# A nanobody against a Pseudoduganella DUF3806 protein

The target, a DUF3806 domain-containing protein from Pseudoduganella, or one domain of it: MPDFRELPADLVQDVAEYSRLGADFLQLDLDERPKAIIEAITAFIRKLKEEGGTLEEEQIIGIGALIGQQYVRRFGWHWAMVNFDEDGDDDNYFACVLPADNSLSNNPIHWVRETLKNPHSTNILLNFNMVESGVRPTVPNQAMGFY

The starting nanobody: QVQLQESGGGLVQAGGSLRLSCAASGSNLGKLLVGWYRQAPGKEREFVAGISISGSIEYADSVKGRFTISRDNAKNTVYLQMNSLKPEDTAVYYCAVATFPLRGNAIYNEDAYGYWGQGTQVTVSS

This is the structural model for those sequences.
């Protein structure tokens, strides 16, 4: 059974700073509609992969935080520290975005890293649209990975 | 790819001071979680100090009040000012950059750091 904790205040600040960094890098206004931001990120990553490009660490982290914030803004999801309770590691918590019932989890920094590695990666916009349409698991507190 | 280079180590008498530098290429240290770690012979590597993107700073209890972490974004460099040095501070000092800065207790957690410098030796004689 996954364990959930609130984001510490300093990590709330860090998420905000990384989200601004991601938006600045992509030359996006943070006040843009959440879907427009997700569309821009998706198009950017697709073009980057077509060109064989790479990202620096702060860019990956920034884009990931920015993605997570759009799920918060559009769907009312929240950040939480999640321990997936694998192999009894009591200190292994990661910041994820989750719906209110914690049925799903998304670690958006990890998502960006995996998307960049995989030539056939999941479309970020497609995932966003699936949440928007209501097609998703609903079992509370499972923190099922949703990418 | 992030490459980190520590400098400023050396031999110093107890009570003395040293300033370590961590310079980077391939990343902006002002936008990352940066940590200092140290490893004495025969001991596990231990946390010394860290600074987050938001400017939050943490120190190991053993160095609080004696060591100061800071950064100079124009030079893309993070510093560790070490004052009132003791023989117990003798170690190889490493700087590191987090790839998982939003991990629980990331500043203190060695596993949050994915890039490490090669280290600089600090030796404090009595």
């Amino acid at each position: 059974m996954p364990d959930f904790r609130e984001l510490p205040a300093d990590l709330v600040q860090d998420v905000a700073e990384y989200s601004r960094l991601g938006a600045d890098f992509l030359q996006l206004d943070l006040d843009e509609r959440p879907k427009a931001i997700i569309e821009a990120i998706t198009a950017f990553i697709r073009k980057l992969k077509e060109e064989g490009g790479t990202l620096e660490e702060e860019q990956i982290i920034g884009i990931g935080a920015l993605i997570g914030q759009q799920y918060v803004r559009r769907f009312g999801w929240h950040w939480a520290m999640v321990n997936f309770d694998e192999d009894g590691d009591d200190d292994n918590y990661f910041a994820c975005v989750l719906p209110a019932d914690n049925s799903l989890s998304n670690n958006p920094i990890h998502w960006v890293r995996e998307t960049l590695k995989n030539p056939h990666s999941t479309n970020i916009l497609l995932n966003f649209n699936m949440v928007e349409s209501g097609v998703r698991p609903t079992v509370p507190n499972q923190a099922m990975g949703f990418y | 790819q992030v490459q980190l280079q520590e400098s400023g180590g050396g031999l110093v008498q107890a009570g003395g001071s040293l300033r370590l530098s961590c310079a980077a290429s391939g990343s902006n240290l002002g936008k990352l979680l940066v940590g200092w770690y140290r490893q004495a012979p025969g001991k596990e590597r231990e946390f010394v100090a860290g600074i987050s993107i938001s400017g939050s700073i943490e120190y190991a209890d053993s160095v609080k009040g004696r060591f100061t972490i800071s950064r100079d974004n124009a030079k893309n460099t993070v510093y560790l000012q070490m004052n009132s040095l003791k023989p117990e501070d003798t170690a190889v000092y490493y700087c590191a950059v987090a790839t998982f800065p939003l991990r629980g207790n990331a500043i203190y957690n060695e596993d949050a750091y994915g890039y490490w410098g090669q280290g600089t030796q600090v030796t404090v004689s009595s």

The site spans a target helix bearing Asp14 and Tyr18, a second bearing Glu57 and Glu58, and a loop and strand around Tyr93. Numbering is sequential along each chain, not by an antibody scheme. Substituted residues are the binder's, and their contact partners are the target's.

All structures, and the effect of each sequence change, are inferred by computation rather than measured. Each mutant is built on the current lead, initially the starting nanobody.

## CDR1 and CDR2 on the helices

The first mutant has threonine in place of Leu32, which packs against the target's Glu57 and Glu58. Judged against the current lead, its predicted hold is far looser. Thr32 only grazes Tyr18, and is probably too short to cover the glutamates' carbon stems. Leucine stays.

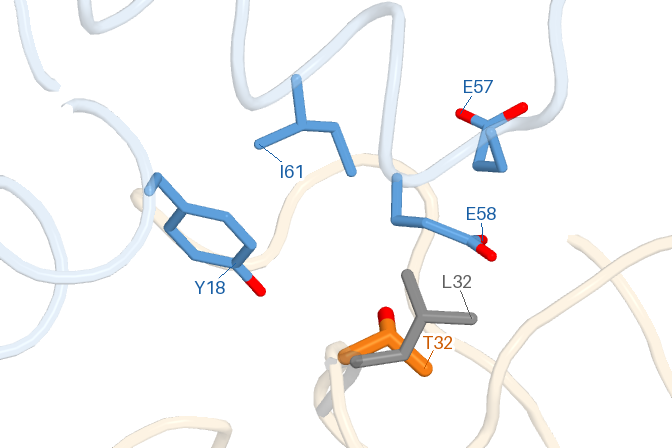
Threonine in place of Leu32 near target Tyr18, Glu57, Glu58 and Ile61, with the old side chain gray, the new one orange and target residues blue. These views use one predicted model apiece and draw its polar contacts as dashes; some don't hold up in repeat predictions, and the text doesn't count them.

Next comes glutamine in place of Ile53, which rests on Asp14, Glu17 and Tyr18. This leaves the modelled hold much weaker, and isoleucine stays. The mutant cannot be placed reliably on the target, so its contacts are unknown; a flexible polar side chain may suit this patch poorly.

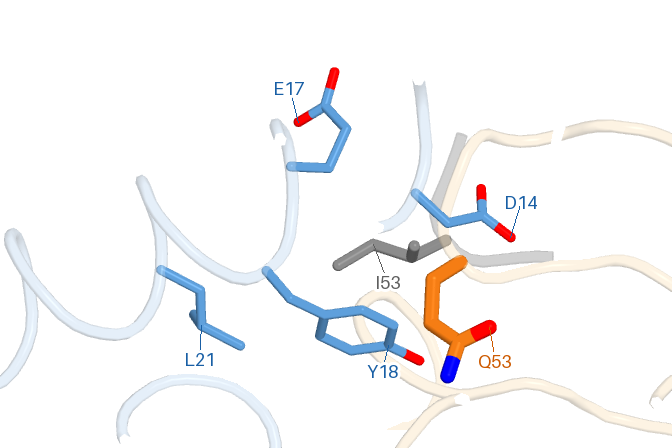
Glutamine in place of Ile53, laid onto the earlier pose beside target Asp14, Glu17, Tyr18 and Leu21.

## The CDR3 loop

With arginine in place of Asn109, which has no consistent partner, the predicted interaction is strengthened. Arg109 forms a salt bridge with Asp89 and a hydrogen bond to the backbone of Asp91. Its length and positive charge likely suit this acidic loop. Elsewhere, the binder's Lys31 gains a backbone hydrogen bond to Tyr18. This mutant becomes the current lead.

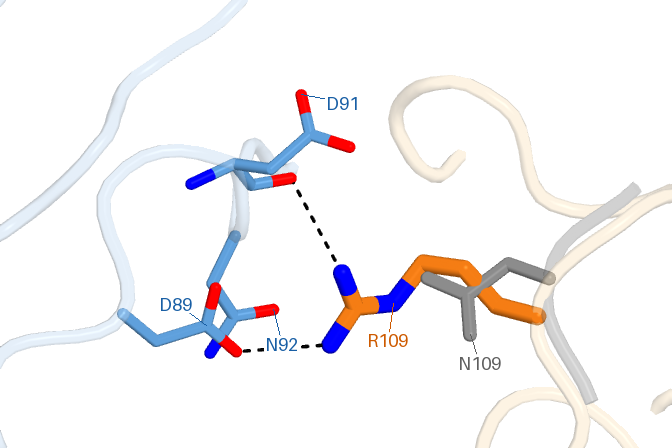
Arginine in place of Asn109, with target Asp89, Asp91 and Asn92.

The next mutant has aspartate in place of Phe100, which only brushes Arg113. The computed verdict is an improved binder, and the substitution is kept. Asp100 merely skims Phe94, while the binder's Leu102 trades a backbone hydrogen bond with Ala95 for packing against it. These contacts do not explain the gain.

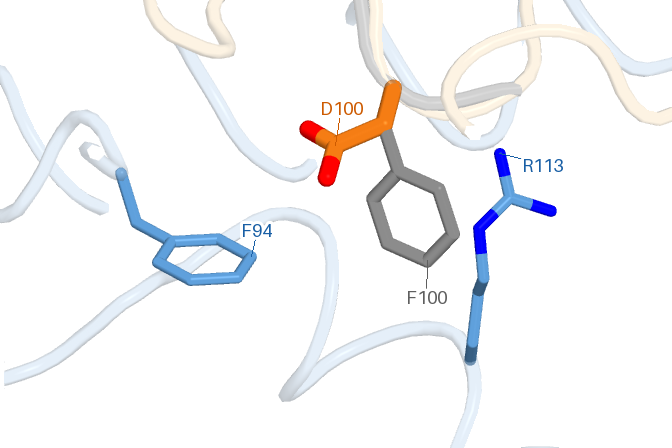
Aspartate in place of Phe100, with target Phe94 and Arg113.

## Across the three loops

One mutant combines lysine in place of Ser27, valine in place of Ile53, tyrosine in place of Ser54 and tyrosine in place of Gly104. In the current lead, Ser27 grazes Glu56 and Glu58, Ile53 rests on its helical patch, Ser54 touches Gln13 and hydrogen-bonds to Asp14, and Gly104 pairs backbones with Tyr93. The set is predicted to be strongly destabilizing for binding and is dropped. Tyr104 adds packing on Tyr93, but Val53 packs only on Tyr18 and Tyr54 loses the Asp14 bond. A weaker grip on that helix may be responsible, though no substitution is isolated.

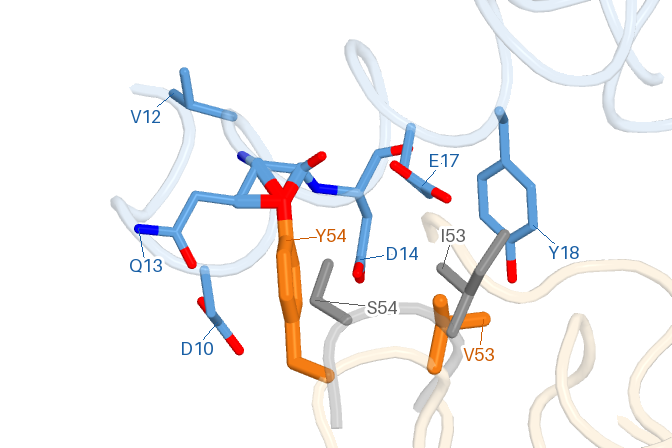
Tyrosine in place of Ser54 and valine in place of Ile53, with target Gln13, Asp14, Glu17 and Tyr18.

Another has phenylalanine in place of both Gly26 and Ser54, lysine in place of Arg103 and glutamine in place of Tyr115. Gly26 grazes Glu56, Ser54 bonds to Asp14, Arg103 bonds to Asn92 and lies on Phe94, and Tyr115 both bonds to and packs on Glu57. The model estimates greatly diminished binding, so none is kept. Lys103 retains Asn92 but leaves Phe94, Phe54 cannot make the Asp14 bond, and Gln115 loses Glu57. Any of these losses could contribute.

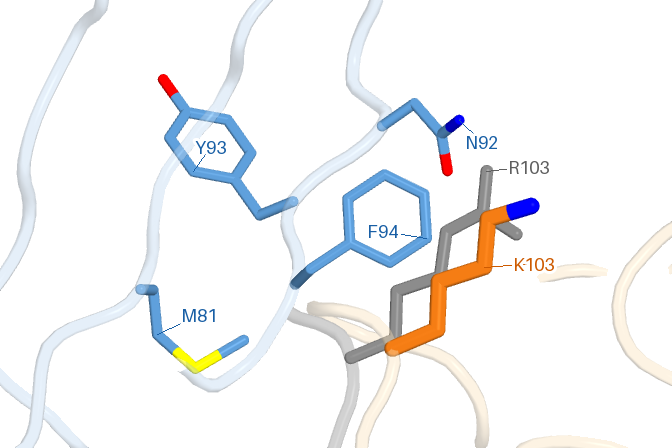
Lysine in place of Arg103, with target Met81, Asn92, Tyr93 and Phe94.

A further mutant has threonine in place of Ser54, tyrosine in place of Pro101, lysine in place of Arg109 and proline in place of Tyr115. The original residues contact, respectively, Gln13 and Asp14, Tyr18 and Ile61, Asp89, and Glu57. Its predicted hold is far looser than the current lead's, and it is set aside. No trustworthy bound arrangement emerges, so the cause cannot be traced.

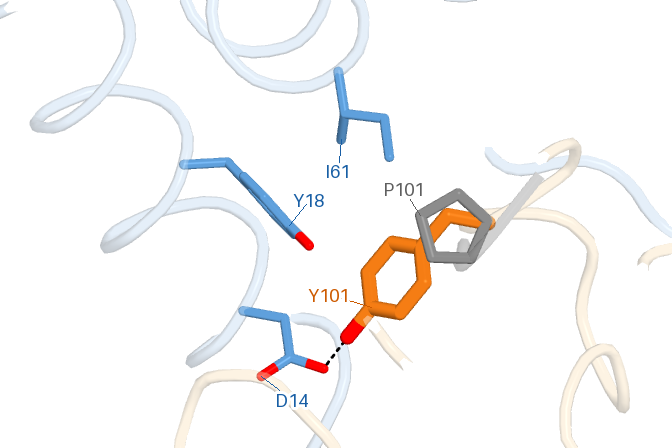
Tyrosine in place of Pro101, with target Asp14, Tyr18 and Ile61.

## Within CDR3

Serine in place of Arg103, the partner of Asn92 and Phe94, leaves the expected hold looser. Ser103 makes only glancing contacts, and the binder's Arg109 loses its salt bridge to Asp89. The long arginine probably helps seat CDR3 against the target's loop, and it stays.

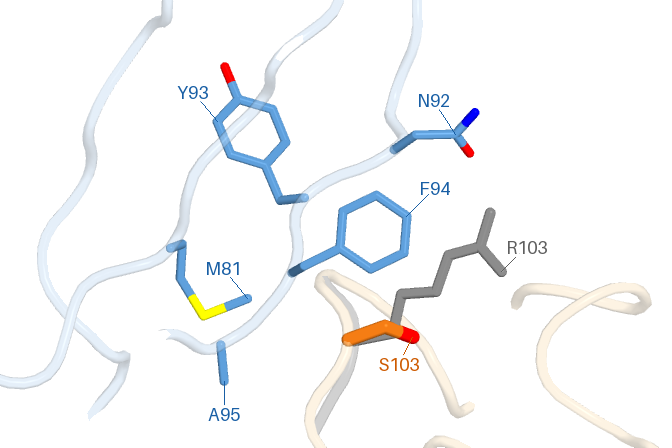
Serine in place of Arg103, with target Asn92, Tyr93, Phe94 and Ala95.

With glycine in place of Pro101, which nestles against Tyr18 and Ile61, the modelled interaction is greatly weakened. Gly101 makes no lasting contact, and the binder's Leu102 stops packing on Ala95. Proline, which stays, likely supplies both nonpolar surface and a stiff backbone that positions its neighbor.

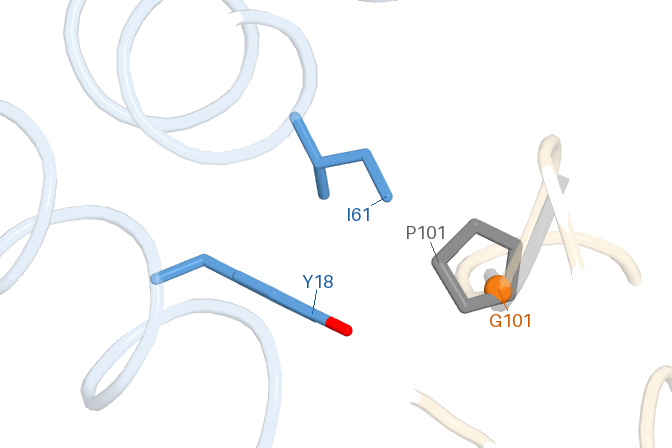
Glycine in place of Pro101, with target Tyr18 and Ile61.

The next mutant has asparagine in place of Ala98, which just reaches Ile61. The computed verdict is an equivalent binder, and alanine stays. Asn98 is equally peripheral, which may explain the tolerance, although the binder's Leu102 loses its packing on Tyr18.

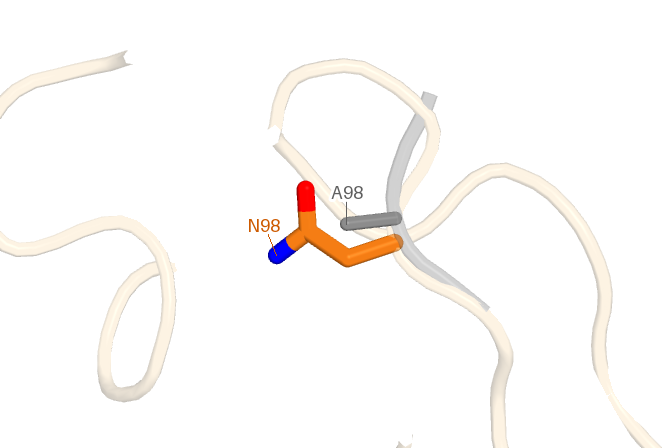
Asparagine in place of Ala98, with no target residue close enough to draw.

## Around the Asp14 helix

Asparagine in place of Ser54, which touches Gln13 and bonds to Asp14, is predicted to be neutral for binding. Asn54 gives up the Gln13 packing but keeps the hydrogen bond, suggesting that another small donor can serve. Serine stays.

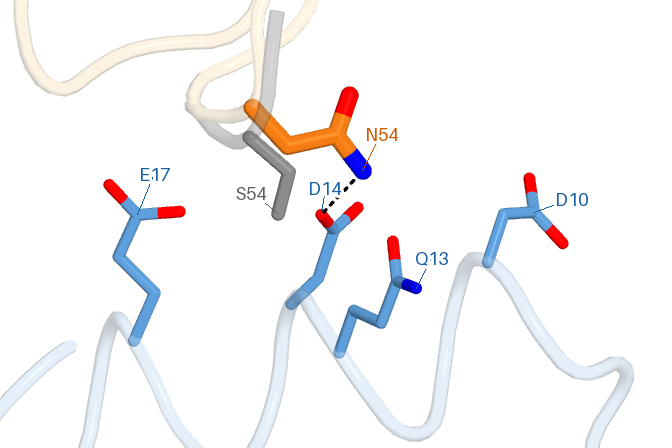
Asparagine in place of Ser54, with target Asp10, Gln13, Asp14 and Glu17.

The next mutant combines aspartate in place of Asn28, valine in place of Ile53, arginine in place of Gly104 and phenylalanine in place of Tyr113. Asn28 bonds through its backbone to Glu58, Ile53 rests on Asp14, Glu17 and Tyr18, Gly104 pairs with Tyr93, and Tyr113 has no regular partner. The model estimates boosted binding, making this the current lead.

Asp28 and Val53 preserve the earlier contacts, and Phe113 remains unengaged. Arg104 exchanges the backbone pairing for a salt bridge to Asp10 and packing on Pro8 and Leu11. The binder's Ser52 bonds to Asp14 and its Leu102 reaches Leu11, though its Glu58 now sits near the like-charged target Asp10. The new salt bridge is a plausible contributor, but credit belongs to the set.

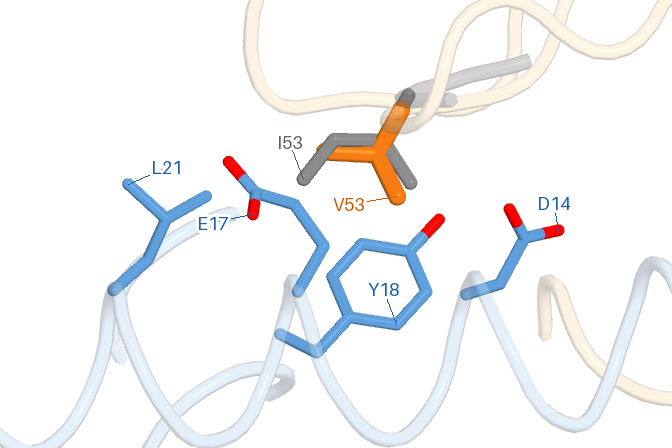
Valine in place of Ile53, with target Asp14, Glu17, Tyr18 and Leu21.

Asparagine in place of Ser54 is tried again on this lead, where serine bonds to Asp14 through both side chain and backbone. The predicted hold is neither firmer nor looser, and serine stays. Asn54 bonds to Asp14 and the Gln13 backbone and packs on Glu17. The binder's Ser52 loses its Asp14 bond, while its Arg104 gains a salt bridge to Asp91 but nears the like-charged Arg5. The shifts may roughly cancel.

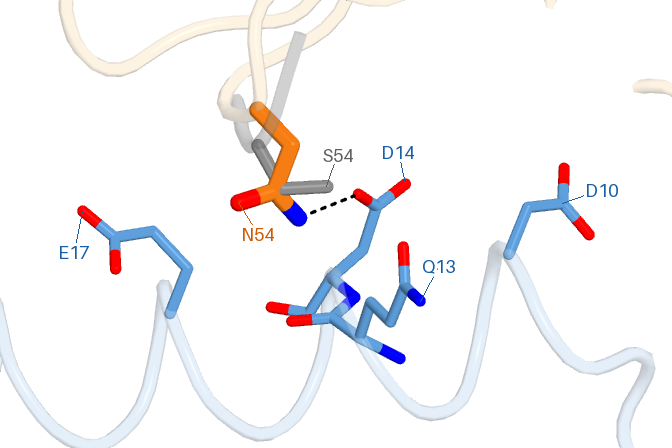
Asparagine in place of Ser54 on the updated lead, with target Asp10, Gln13, Asp14 and Glu17.

## Between helix and strand

Leu102 sits among the target's Leu11, Val15, Tyr18, Ala95 and Ile109. Alanine in place of Leu102 leaves the computed hold far looser. Ala102 makes a backbone hydrogen bond to Ala95 but loses the packing. A methyl group apparently cannot fill this hydrophobic pocket, and leucine stays.

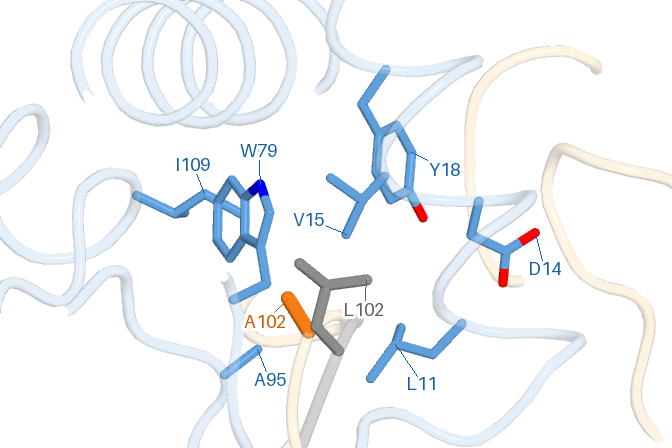
Alanine in place of Leu102, with target Leu11, Val15, Tyr18, Ala95 and Ile109.

## Polar contacts around the site

With glutamate in place of Asp28, whose backbone bonds to the target's Glu58, the predicted interaction is preserved. Glu28 brings its charge near that glutamate but keeps the bond, which probably depends little on the side chain. Aspartate stays.

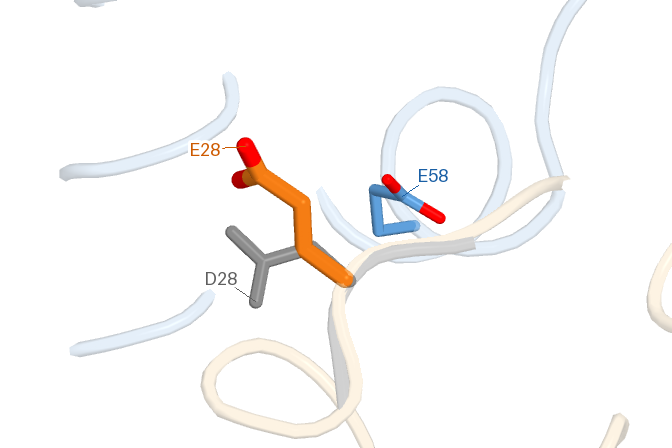
Glutamate in place of Asp28, with target Glu58.

The next mutant has alanine in place of Ser52, a hydrogen-bond partner of Asp14. The computed verdict is a comparable binder, and serine stays. Ala52 only brushes Asp14, so the hydroxyl seems dispensable.

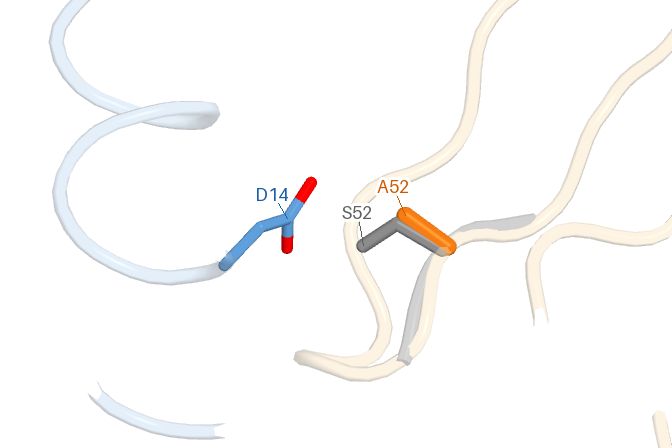
Alanine in place of Ser52, with target Asp14.

Glycine in place of Ser52, the same Asp14 partner, is predicted to destabilize binding and is not kept. Gly52 has no sustained contact. Since alanine also lacks the hydroxyl, the likelier cause is the missing side-chain carbon or a floppier CDR2.

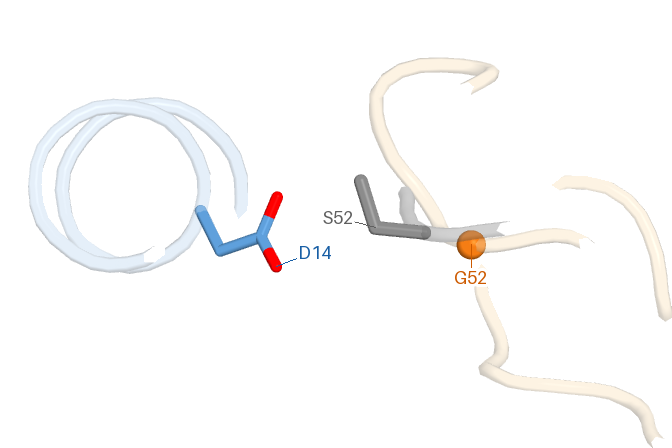
Glycine in place of Ser52, with target Asp14.

Asn105 bonds to Arg5 and Asp91 and packs on Asp91 and Tyr93. With serine in place of Asn105, the model estimates essentially unchanged binding. Ser105 keeps only the Asp91 bond, suggesting that the other contacts add little. Asparagine stays.

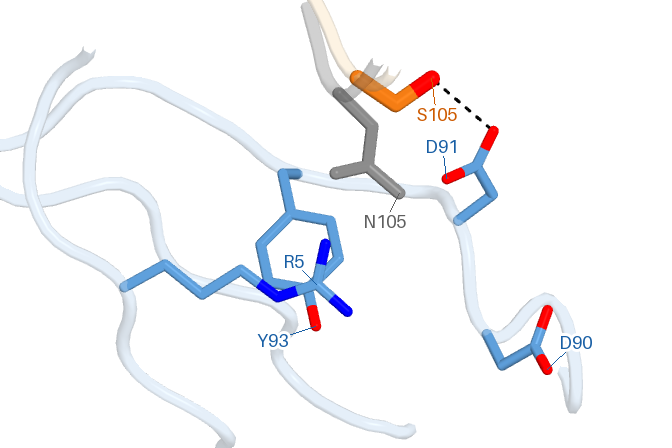
Serine in place of Asn105, with target Arg5, Asp90, Asp91 and Tyr93.

## What the target wants

The best design carries Asp28, Val53, Asp100, Arg104, Arg109 and Phe113. It has a confidently modelled interface and is predicted to bind far better than the starting nanobody.

Its sequence: QVQLQESGGGLVQAGGSLRLSCAASGSDLGKLLVGWYRQAPGKEREFVAGISVSGSIEYADSVKGRFTISRDNAKNTVYLQMNSLKPEDTAVYYCAVATDPLRRNAIYREDAFGYWGQGTQVTVSS

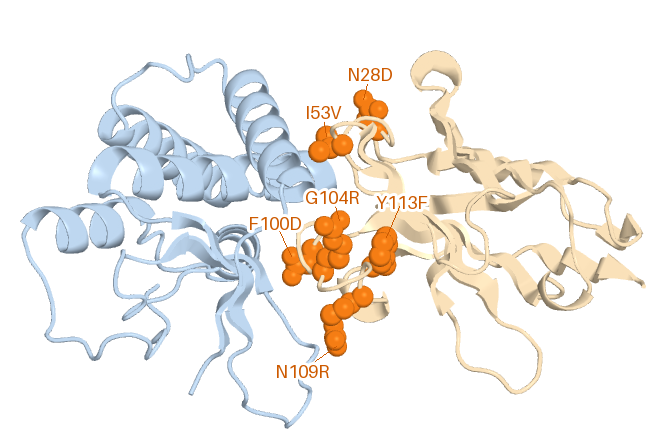
The final complex, with the target pale blue, the binder pale orange and side chains that differ from the start as orange spheres.

The predictions favor a nonpolar core on the binder: Leu102 filling the pocket, Pro101 against the target's Tyr18 and Ile61, Leu32 over its Glu57 and Glu58, and isoleucine or valine at 53. Around that core they favor arginine at 109 facing the acidic loop and at 103 along Asn92 and Phe94. Arg104, near the target's Asp10, is supported only as part of a set, and aspartate is preferred to phenylalanine at 100 for unclear reasons.

Binder position 54 accepts serine or asparagine as a donor to Asp14, 52 accepts serine or alanine, and 28, 98 and 105 tolerate the modest changes tried. The predictions argue against shrinking residues 32, 101, 102 or 103, and against glutamine at 53 or glycine at 52. Aromatics at 54 and replacements for Tyr115 also merit caution, though they appear only in combined mutants.